Student: Which surface of the target does this binder cover?

Tutor: It lies along a helix near the C-terminus of TDP-4-oxo-6-deoxy-alpha-D-glucose-3,4-oxoisomerase from Verrucomicrobiota, and reaches over to a neighbouring turn between two strands. Every structure and every verdict on binding here comes from computation, not experiment.

Student: The target's sequence is: MIRDLQPVAGQSLVRGVRRFEMRHVADPVRGNLTMAEFSDDLPFIPCRYFITYAIPASQVRGDHAHLCCSQFVVCVSGCCDVSLDDGLHQDVFHLDRPTLGLLIPPLTWTRVHHRTADSALLVLASHPYEARDYIHDYRRFLTLASTEELQTSQA

The starting design, a 67-residue minibinder, is: GPLTDSEYREFLQELVRLLKARPPKSPEELEEAFREFLEKVKETVPSPEGVYQFKEFMENLGELLAQ

Co-folded model of the target and the binder:
């Protein structure tokens, strides 16, 4: 069964963020499977992936935004909290199972807290790695996000 | 002292809301909107440094919007 997540009660106001219920098979005897076909199940075809794991609870990962790159994230073990900020609205997403995916658009300031010792976050990215795609200065991010917000309302 | 990131964000949110509610039709209208908003910032923030920081932000925003 192939399906996208529908907006749920309490849908985020953070621009373009979407939650996905991943295709999965539950089997109490043989174990579970979560799956995605890149062309059918994801909102973009990934160019690369990376995994963050064994991150101390005191460490915040991410803490930046991307100019062009979209990311699709899945907590494949344990729990992670993903804080998202589009320059106007903020929200926090609790990722506690591999059946829940989260689309993070460009120009979204992202912070990740690994909440359990066994937590592991899979990140699928829409573009190859490019250092110039990263926005590390929060106020630079706010300027760019505000420009985008104003230009889309005026177009 | 300087603005905190939270203060900076709050002023920015309000500026964006005002500009969306009454979009400037010319660069001159945008400059007037910025001047008016900066007076509000001056009334709220006692620090000249903080006011200057937000003024520079608005100038950067204006340059990006002109592109």
């Amino acid at each position: 069964m192939i399906r996208d997540l529908q907006p749920v009660a309490g849908q985020s106001l953070v621009r373009g963020v979407r939650r996905f219920e991943m295709r999965h098979v539950a089997d109490p005897v043989r174990g579970n499977l979560t799956m995605a076909e890149f062309s059918d199940d994801l909102p973009f075809i990934p160019c690369r992936y990376f995994i963050t794991y064994a991150i101390p609870a005191s460490q915040v990962r991410g803490d930046h935004a991307h100019l062009c790159c979209s990311q699709f994230v899945v907590c494949v073990s344990g729990c992670c909290d993903v804080s998202l900020d589009d320059g106007l609205h903020q929200d926090v997403f609790h990722l506690d199972r591999p059946t829940l995916g989260l689309l993070i658009p460009p120009l979204t300031w992202t912070r990740v807290h690994h909440r359990t010792a066994d937590s592991a976050l899979l990140v699928l990215a829409s573009h190859p790695y490019e250092a110039r795609d990263y926005i590390h200065d929060y106020r630079r991010f706010l300027t760019l996000a505000s420009t985008e917000e104003l230009q889309t309302s005026q177009a | 002292g300087p603005l905190t990131d939270s203060e900076y964000r709050e002023f920015l949110q309000e500026l964006v809301r005002l500009l969306k509610a009454r979009p400037p039709k010319s660069p001159e209208e945008l400059e007037e909107a910025f001047r008016e908003f900066l007076e509000k910032v001056k009334e709220t923030v006692p620090s000249p440094e903080g006011v200057y920081q937000f003024k520079e932000f608005m100038e950067n925003l204006g340059e990006l919007l002109a592109q």

Let's call the best design so far the template and compare each mutant with it. Does binding rise after Asp5Met in the binder?

Tutor: No, predicted binding falls sharply. Asp5, in helix 1, packs against the target's Tyr138 and forms a salt bridge with its Arg139. The mutant cannot be placed reliably on the target, probably because neutral methionine cannot pair with that positive charge.

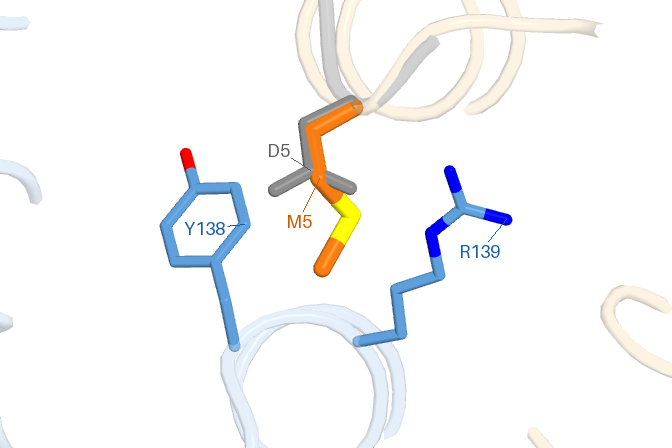
Asp5Met overlaid on the template's pose near target Tyr138 and Arg139, with the old side chain gray, the new one orange and target residues blue. In every panel, a dashed line is a polar contact in that particular model; some don't hold up in repeat predictions, and the text doesn't count them.

Student: How would you characterise the impact of Arg9Tyr on the bound state?

Tutor: The modelled bound state is greatly destabilised. From helix 1, Arg9 makes a salt bridge to target Asp85, hydrogen-bonds to Tyr138 and the backbone of Gly87 and Leu88, and rests against Gln90. Tyrosine yields no dependable pose, plausibly because it lacks arginine's charge and spread of hydrogen-bond donors.

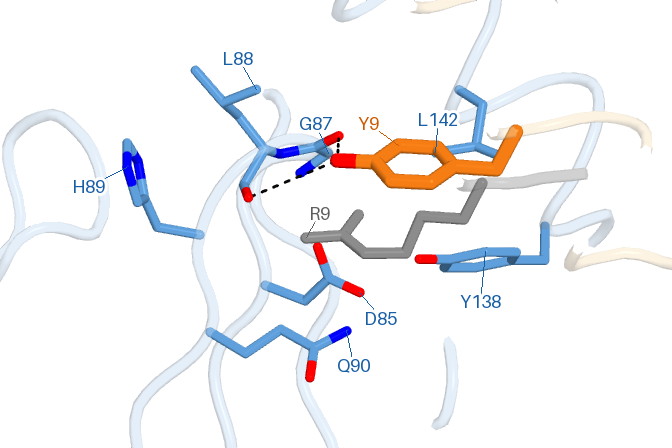
Arg9Tyr among target residues including Asp85, Gly87, Leu88 and Tyr138.

Student: Would Gln13Val help or hurt the interaction?

Tutor: It is predicted to help, and this mutant becomes the template. Gln13, in helix 1, touches target Leu88 and hydrogen-bonds to its backbone. Valine keeps only the packing, and the binder's Arg9 also loses its bond to target Gly87. A compact nonpolar neighbour may suit Leu88 well enough to outweigh those losses.

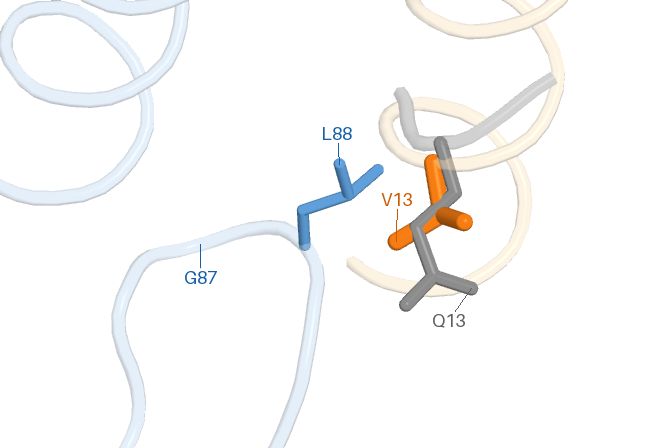
Gln13Val beside target Gly87 and Leu88.

Student: Would Tyr52Glu strengthen the binder's grip?

Tutor: No, computed binding stays roughly where it was, and the template keeps tyrosine. Neither residue at this helix 3 position makes lasting contact with the target, so the new charge presumably has little to act on.

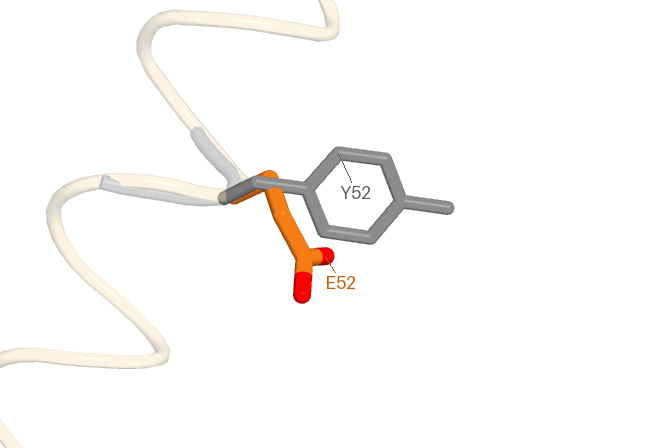
Tyr52Glu, with no target residue close enough to draw.

Student: Does binding rise after Arg9Asp?

Tutor: No, it is predicted to fall steeply. In this template, Arg9 pairs with target Asp85, hydrogen-bonds to Tyr138 and lies against Gln90 and Leu142. With aspartate, no convincing complex emerges. It is much shorter, and its negative charge may repel Asp85.

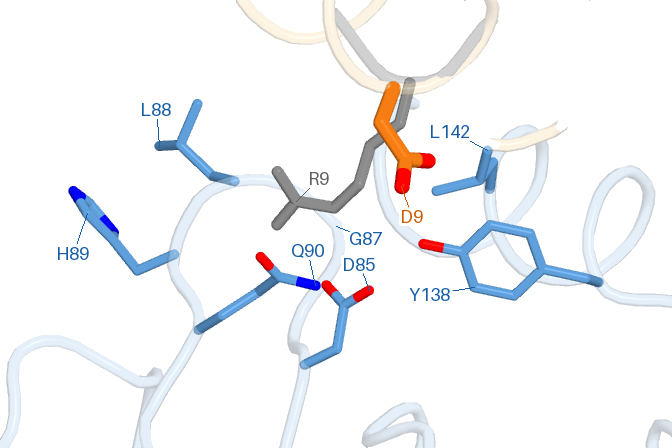
Arg9Asp overlaid on the template's pose near target Asp85, Gln90, Tyr138 and Leu142.

Student: What does Arg9Leu do to the bound state?

Tutor: It strongly destabilises the predicted complex, leaving the binder's placement uncertain. Leucine offers nonpolar surface but cannot replace the bonds to target Asp85 and Tyr138, which suggests that packing alone is insufficient here.

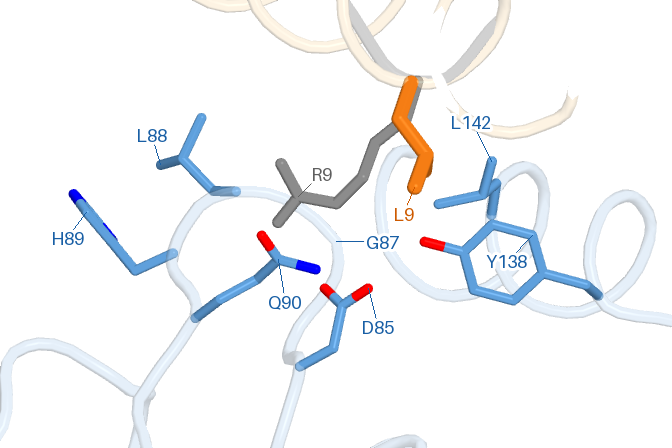
Arg9Leu overlaid on the template's pose near target Asp85, Tyr138 and Leu142.

Student: Would Phe54Ile help or hurt?

Tutor: It helps in the prediction, and joins Gln13Val in the template. Neither side chain at this helix 3 position steadily touches the target. Elsewhere, binder Val16 gains packing against target Ser146 and binder Leu65 against target Gln151, while binder Lys20 loses contact with target Ser153. The effect looks indirect, perhaps through how the binder's helices settle together.

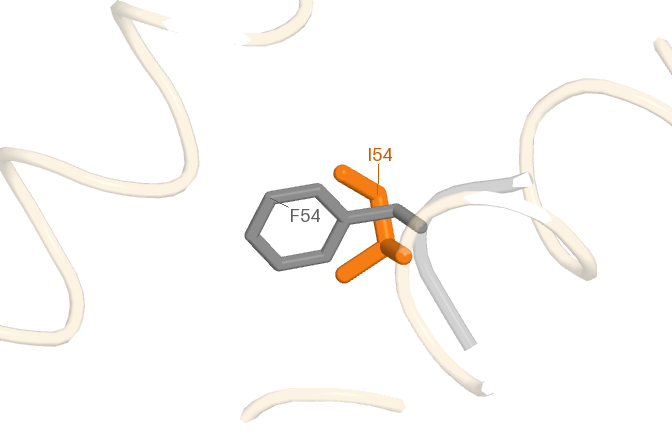
Phe54Ile, with no target residue near enough to show.

Student: Would Arg9His strengthen the grip?

Tutor: No, the modelled grip is far weaker. Histidine still touches target Leu142 and hydrogen-bonds to the backbone of Gly87, but arginine's links to Asp85, Tyr138 and Gln90 are gone. Shorter and mostly neutral, it seems unable to tie these parts of the target together.

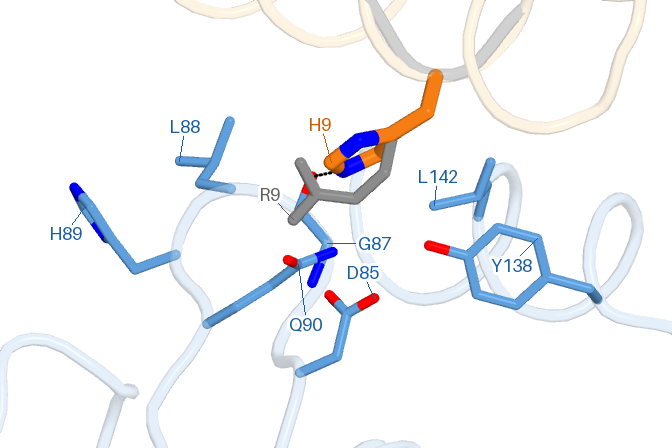
Arg9His among target residues including Asp85, Gly87, Tyr138 and Leu142.

Student: Does binding rise after Leu18Ala?

Tutor: No, predicted binding stays about flat, so the template is unchanged. This position is in helix 1, but neither leucine nor alanine engages the target consistently, which may be why trimming it matters little.

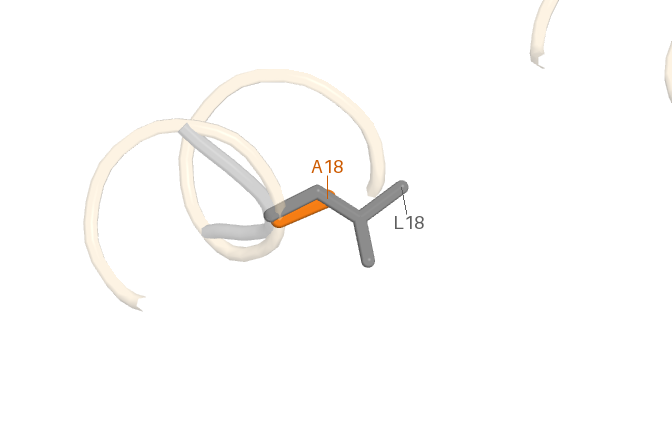
Leu18Ala, with no target residue within drawing distance.

Student: How would you characterise the impact of Lys20Tyr?

Tutor: The computed bound state is heavily destabilised. Lys20, late in helix 1, lies against target Glu149 and forms a salt bridge with it. Tyrosine gives no trustworthy pose, likely because an uncharged ring cannot replace that pairing.

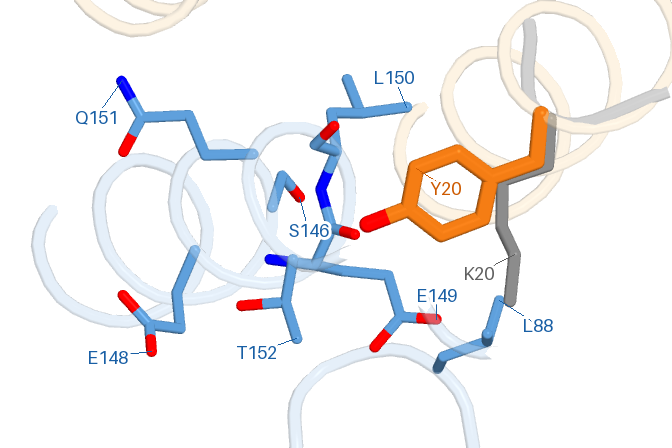
Lys20Tyr overlaid on the template's pose near target Ser146, Glu149 and Leu150.

Student: Would Leu19His help or hurt the interaction?

Tutor: It is expected to hurt badly. Leu19, in helix 1, makes a nonpolar contact with target Leu150, whereas the mutant has no well-defined position on the target. A polar ring is probably a poor partner for that leucine.

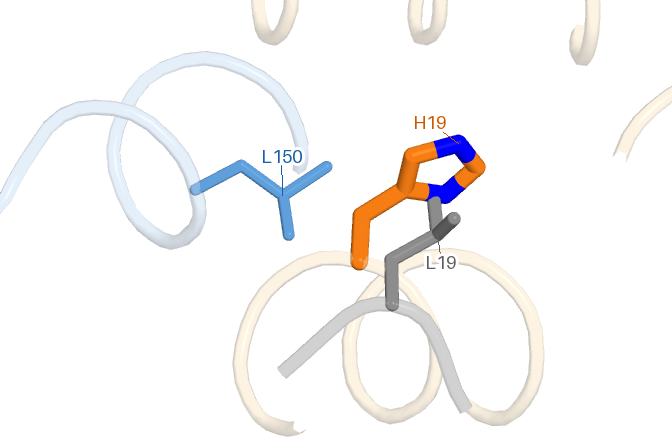
Leu19His overlaid on the template's pose beside target Leu150.

Student: Would Leu3Ser tighten the binder's hold?

Tutor: No, the predicted hold weakens greatly, with no reliable pose. Leu3, in the loop before helix 1, hydrogen-bonds to target Arg139 through its backbone. Serine has the same backbone, so that contact does not explain the loss.

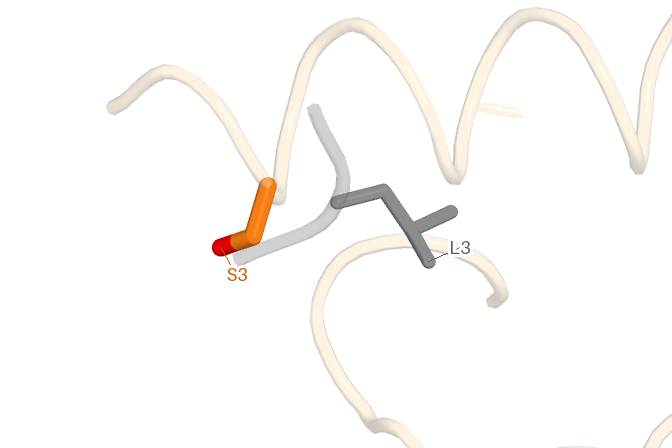
Leu3Ser overlaid on the template's pose, with no target residue close enough to draw.

Student: Does binding rise after Leu3Tyr?

Tutor: No, computed binding drops a long way, and the pose is again uncertain. Tyrosine too could keep the backbone bond to target Arg139. Since both a small and a large replacement fare poorly, leucine's shape may help position the loop.

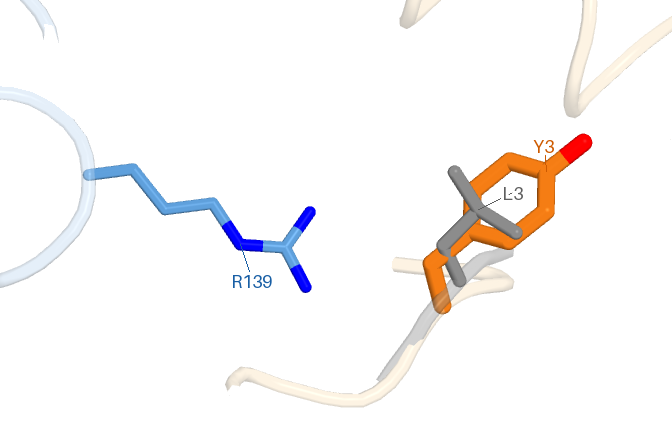
Leu3Tyr overlaid on the template's pose beside target Arg139.

Student: How does Leu64Thr affect the bound state?

Tutor: The modelled complex is severely destabilised. Leu64, near the end of helix 3, rests on target Thr147, and the mutant cannot be placed with confidence. Threonine is shorter, more polar and less favourable in a helix, any of which could contribute.

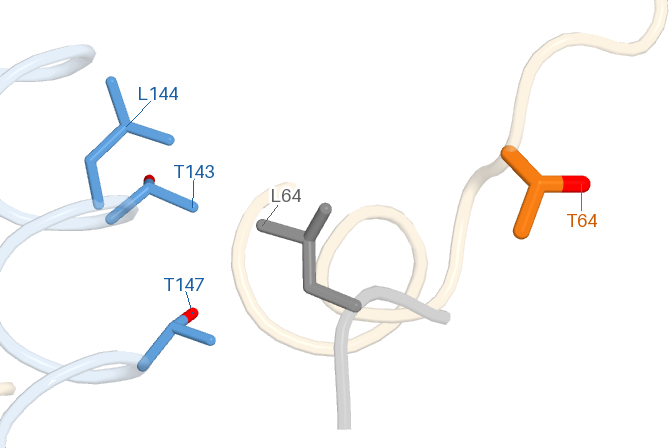
Leu64Thr overlaid on the template's pose near target Thr143, Leu144 and Thr147.

Student: Would Gln53Trp help or hurt?

Tutor: It is predicted to hurt a great deal. Glutamine and tryptophan at this helix 3 position both only graze target Arg139, so the contacts leave the result unexplained.

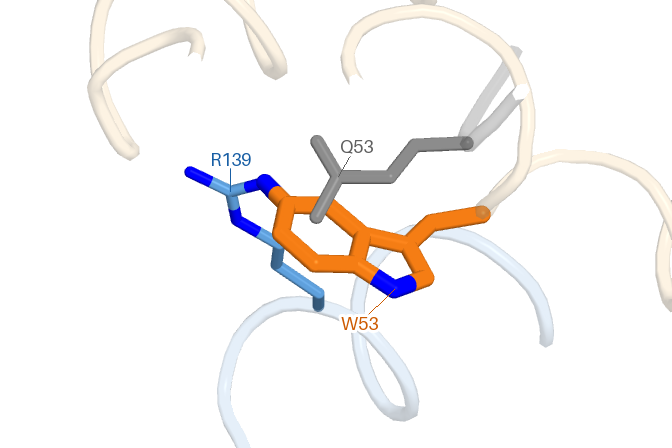
Gln53Trp beside target Arg139, with the template overlaid on the mutant's pose.

Student: Would Leu12Val strengthen the grip?

Tutor: Yes, it strengthens predicted binding, and the change is kept. Both residues pack against target Leu142 from helix 1. The smaller valine may let the surfaces fit more closely, though the shared contact does not establish why.

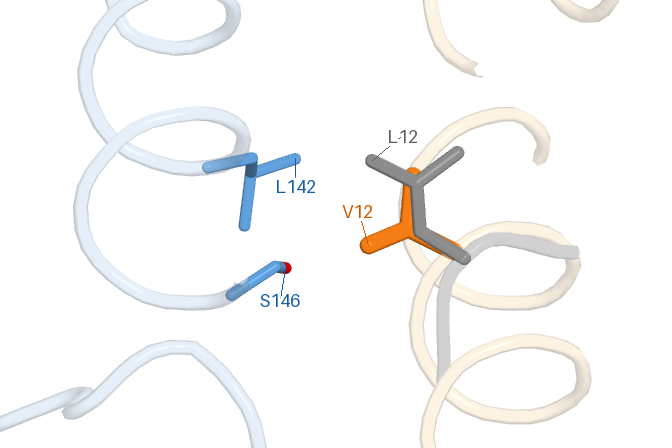
Leu12Val beside target Leu142 and Ser146.

Student: Which design ranks best overall?

Tutor: The one carrying Leu12Val/Gln13Val/Phe54Ile. Its predicted binding is far better than the start's, and its interface is modelled with confidence. Its sequence is: GPLTDSEYREFVVELVRLLKARPPKSPEELEEAFREFLEKVKETVPSPEGVYQIKEFMENLGELLAQ

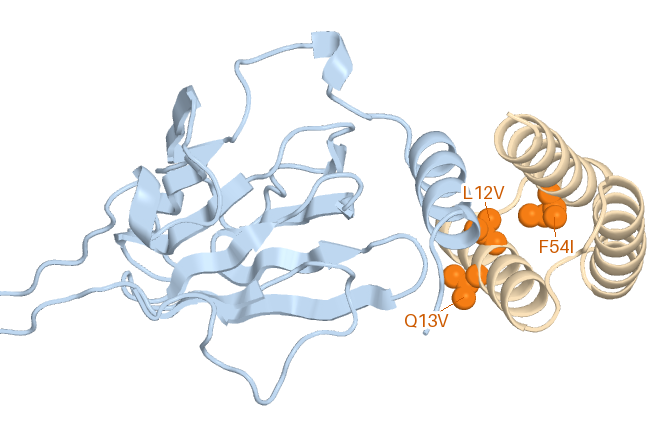
The whole final complex, with the target pale blue, the binder pale orange and the Leu12Val/Gln13Val/Phe54Ile side chains as orange spheres.

Student: So what does this target want from a binder?

Tutor: The predictions favour complementary charges along helix 1: Asp5 for target Arg139, Arg9 for target Asp85, and Lys20 for target Glu149. Arg9 also bonds to target Tyr138, and tyrosine, aspartate, leucine and histidine all substitute poorly for it.

Between those charges, they favour compact nonpolar side chains: Val12 on target Leu142, Val13 on Leu88, and Val16 on Ser146 and Leu150, with binder Leu19 also covering Leu150. From helix 3, Phe57, Leu61, Leu64 and Leu65 cover the target's Thr143, Ser146, Thr147 and Leu150. Away from direct contact, isoleucine is preferred to phenylalanine at binder position 54.

The predictions argue against removing the salt bridges, putting polar residues in place of binder Leu19 or Leu64, swapping Leu3 for serine or tyrosine, or placing tryptophan at position 53.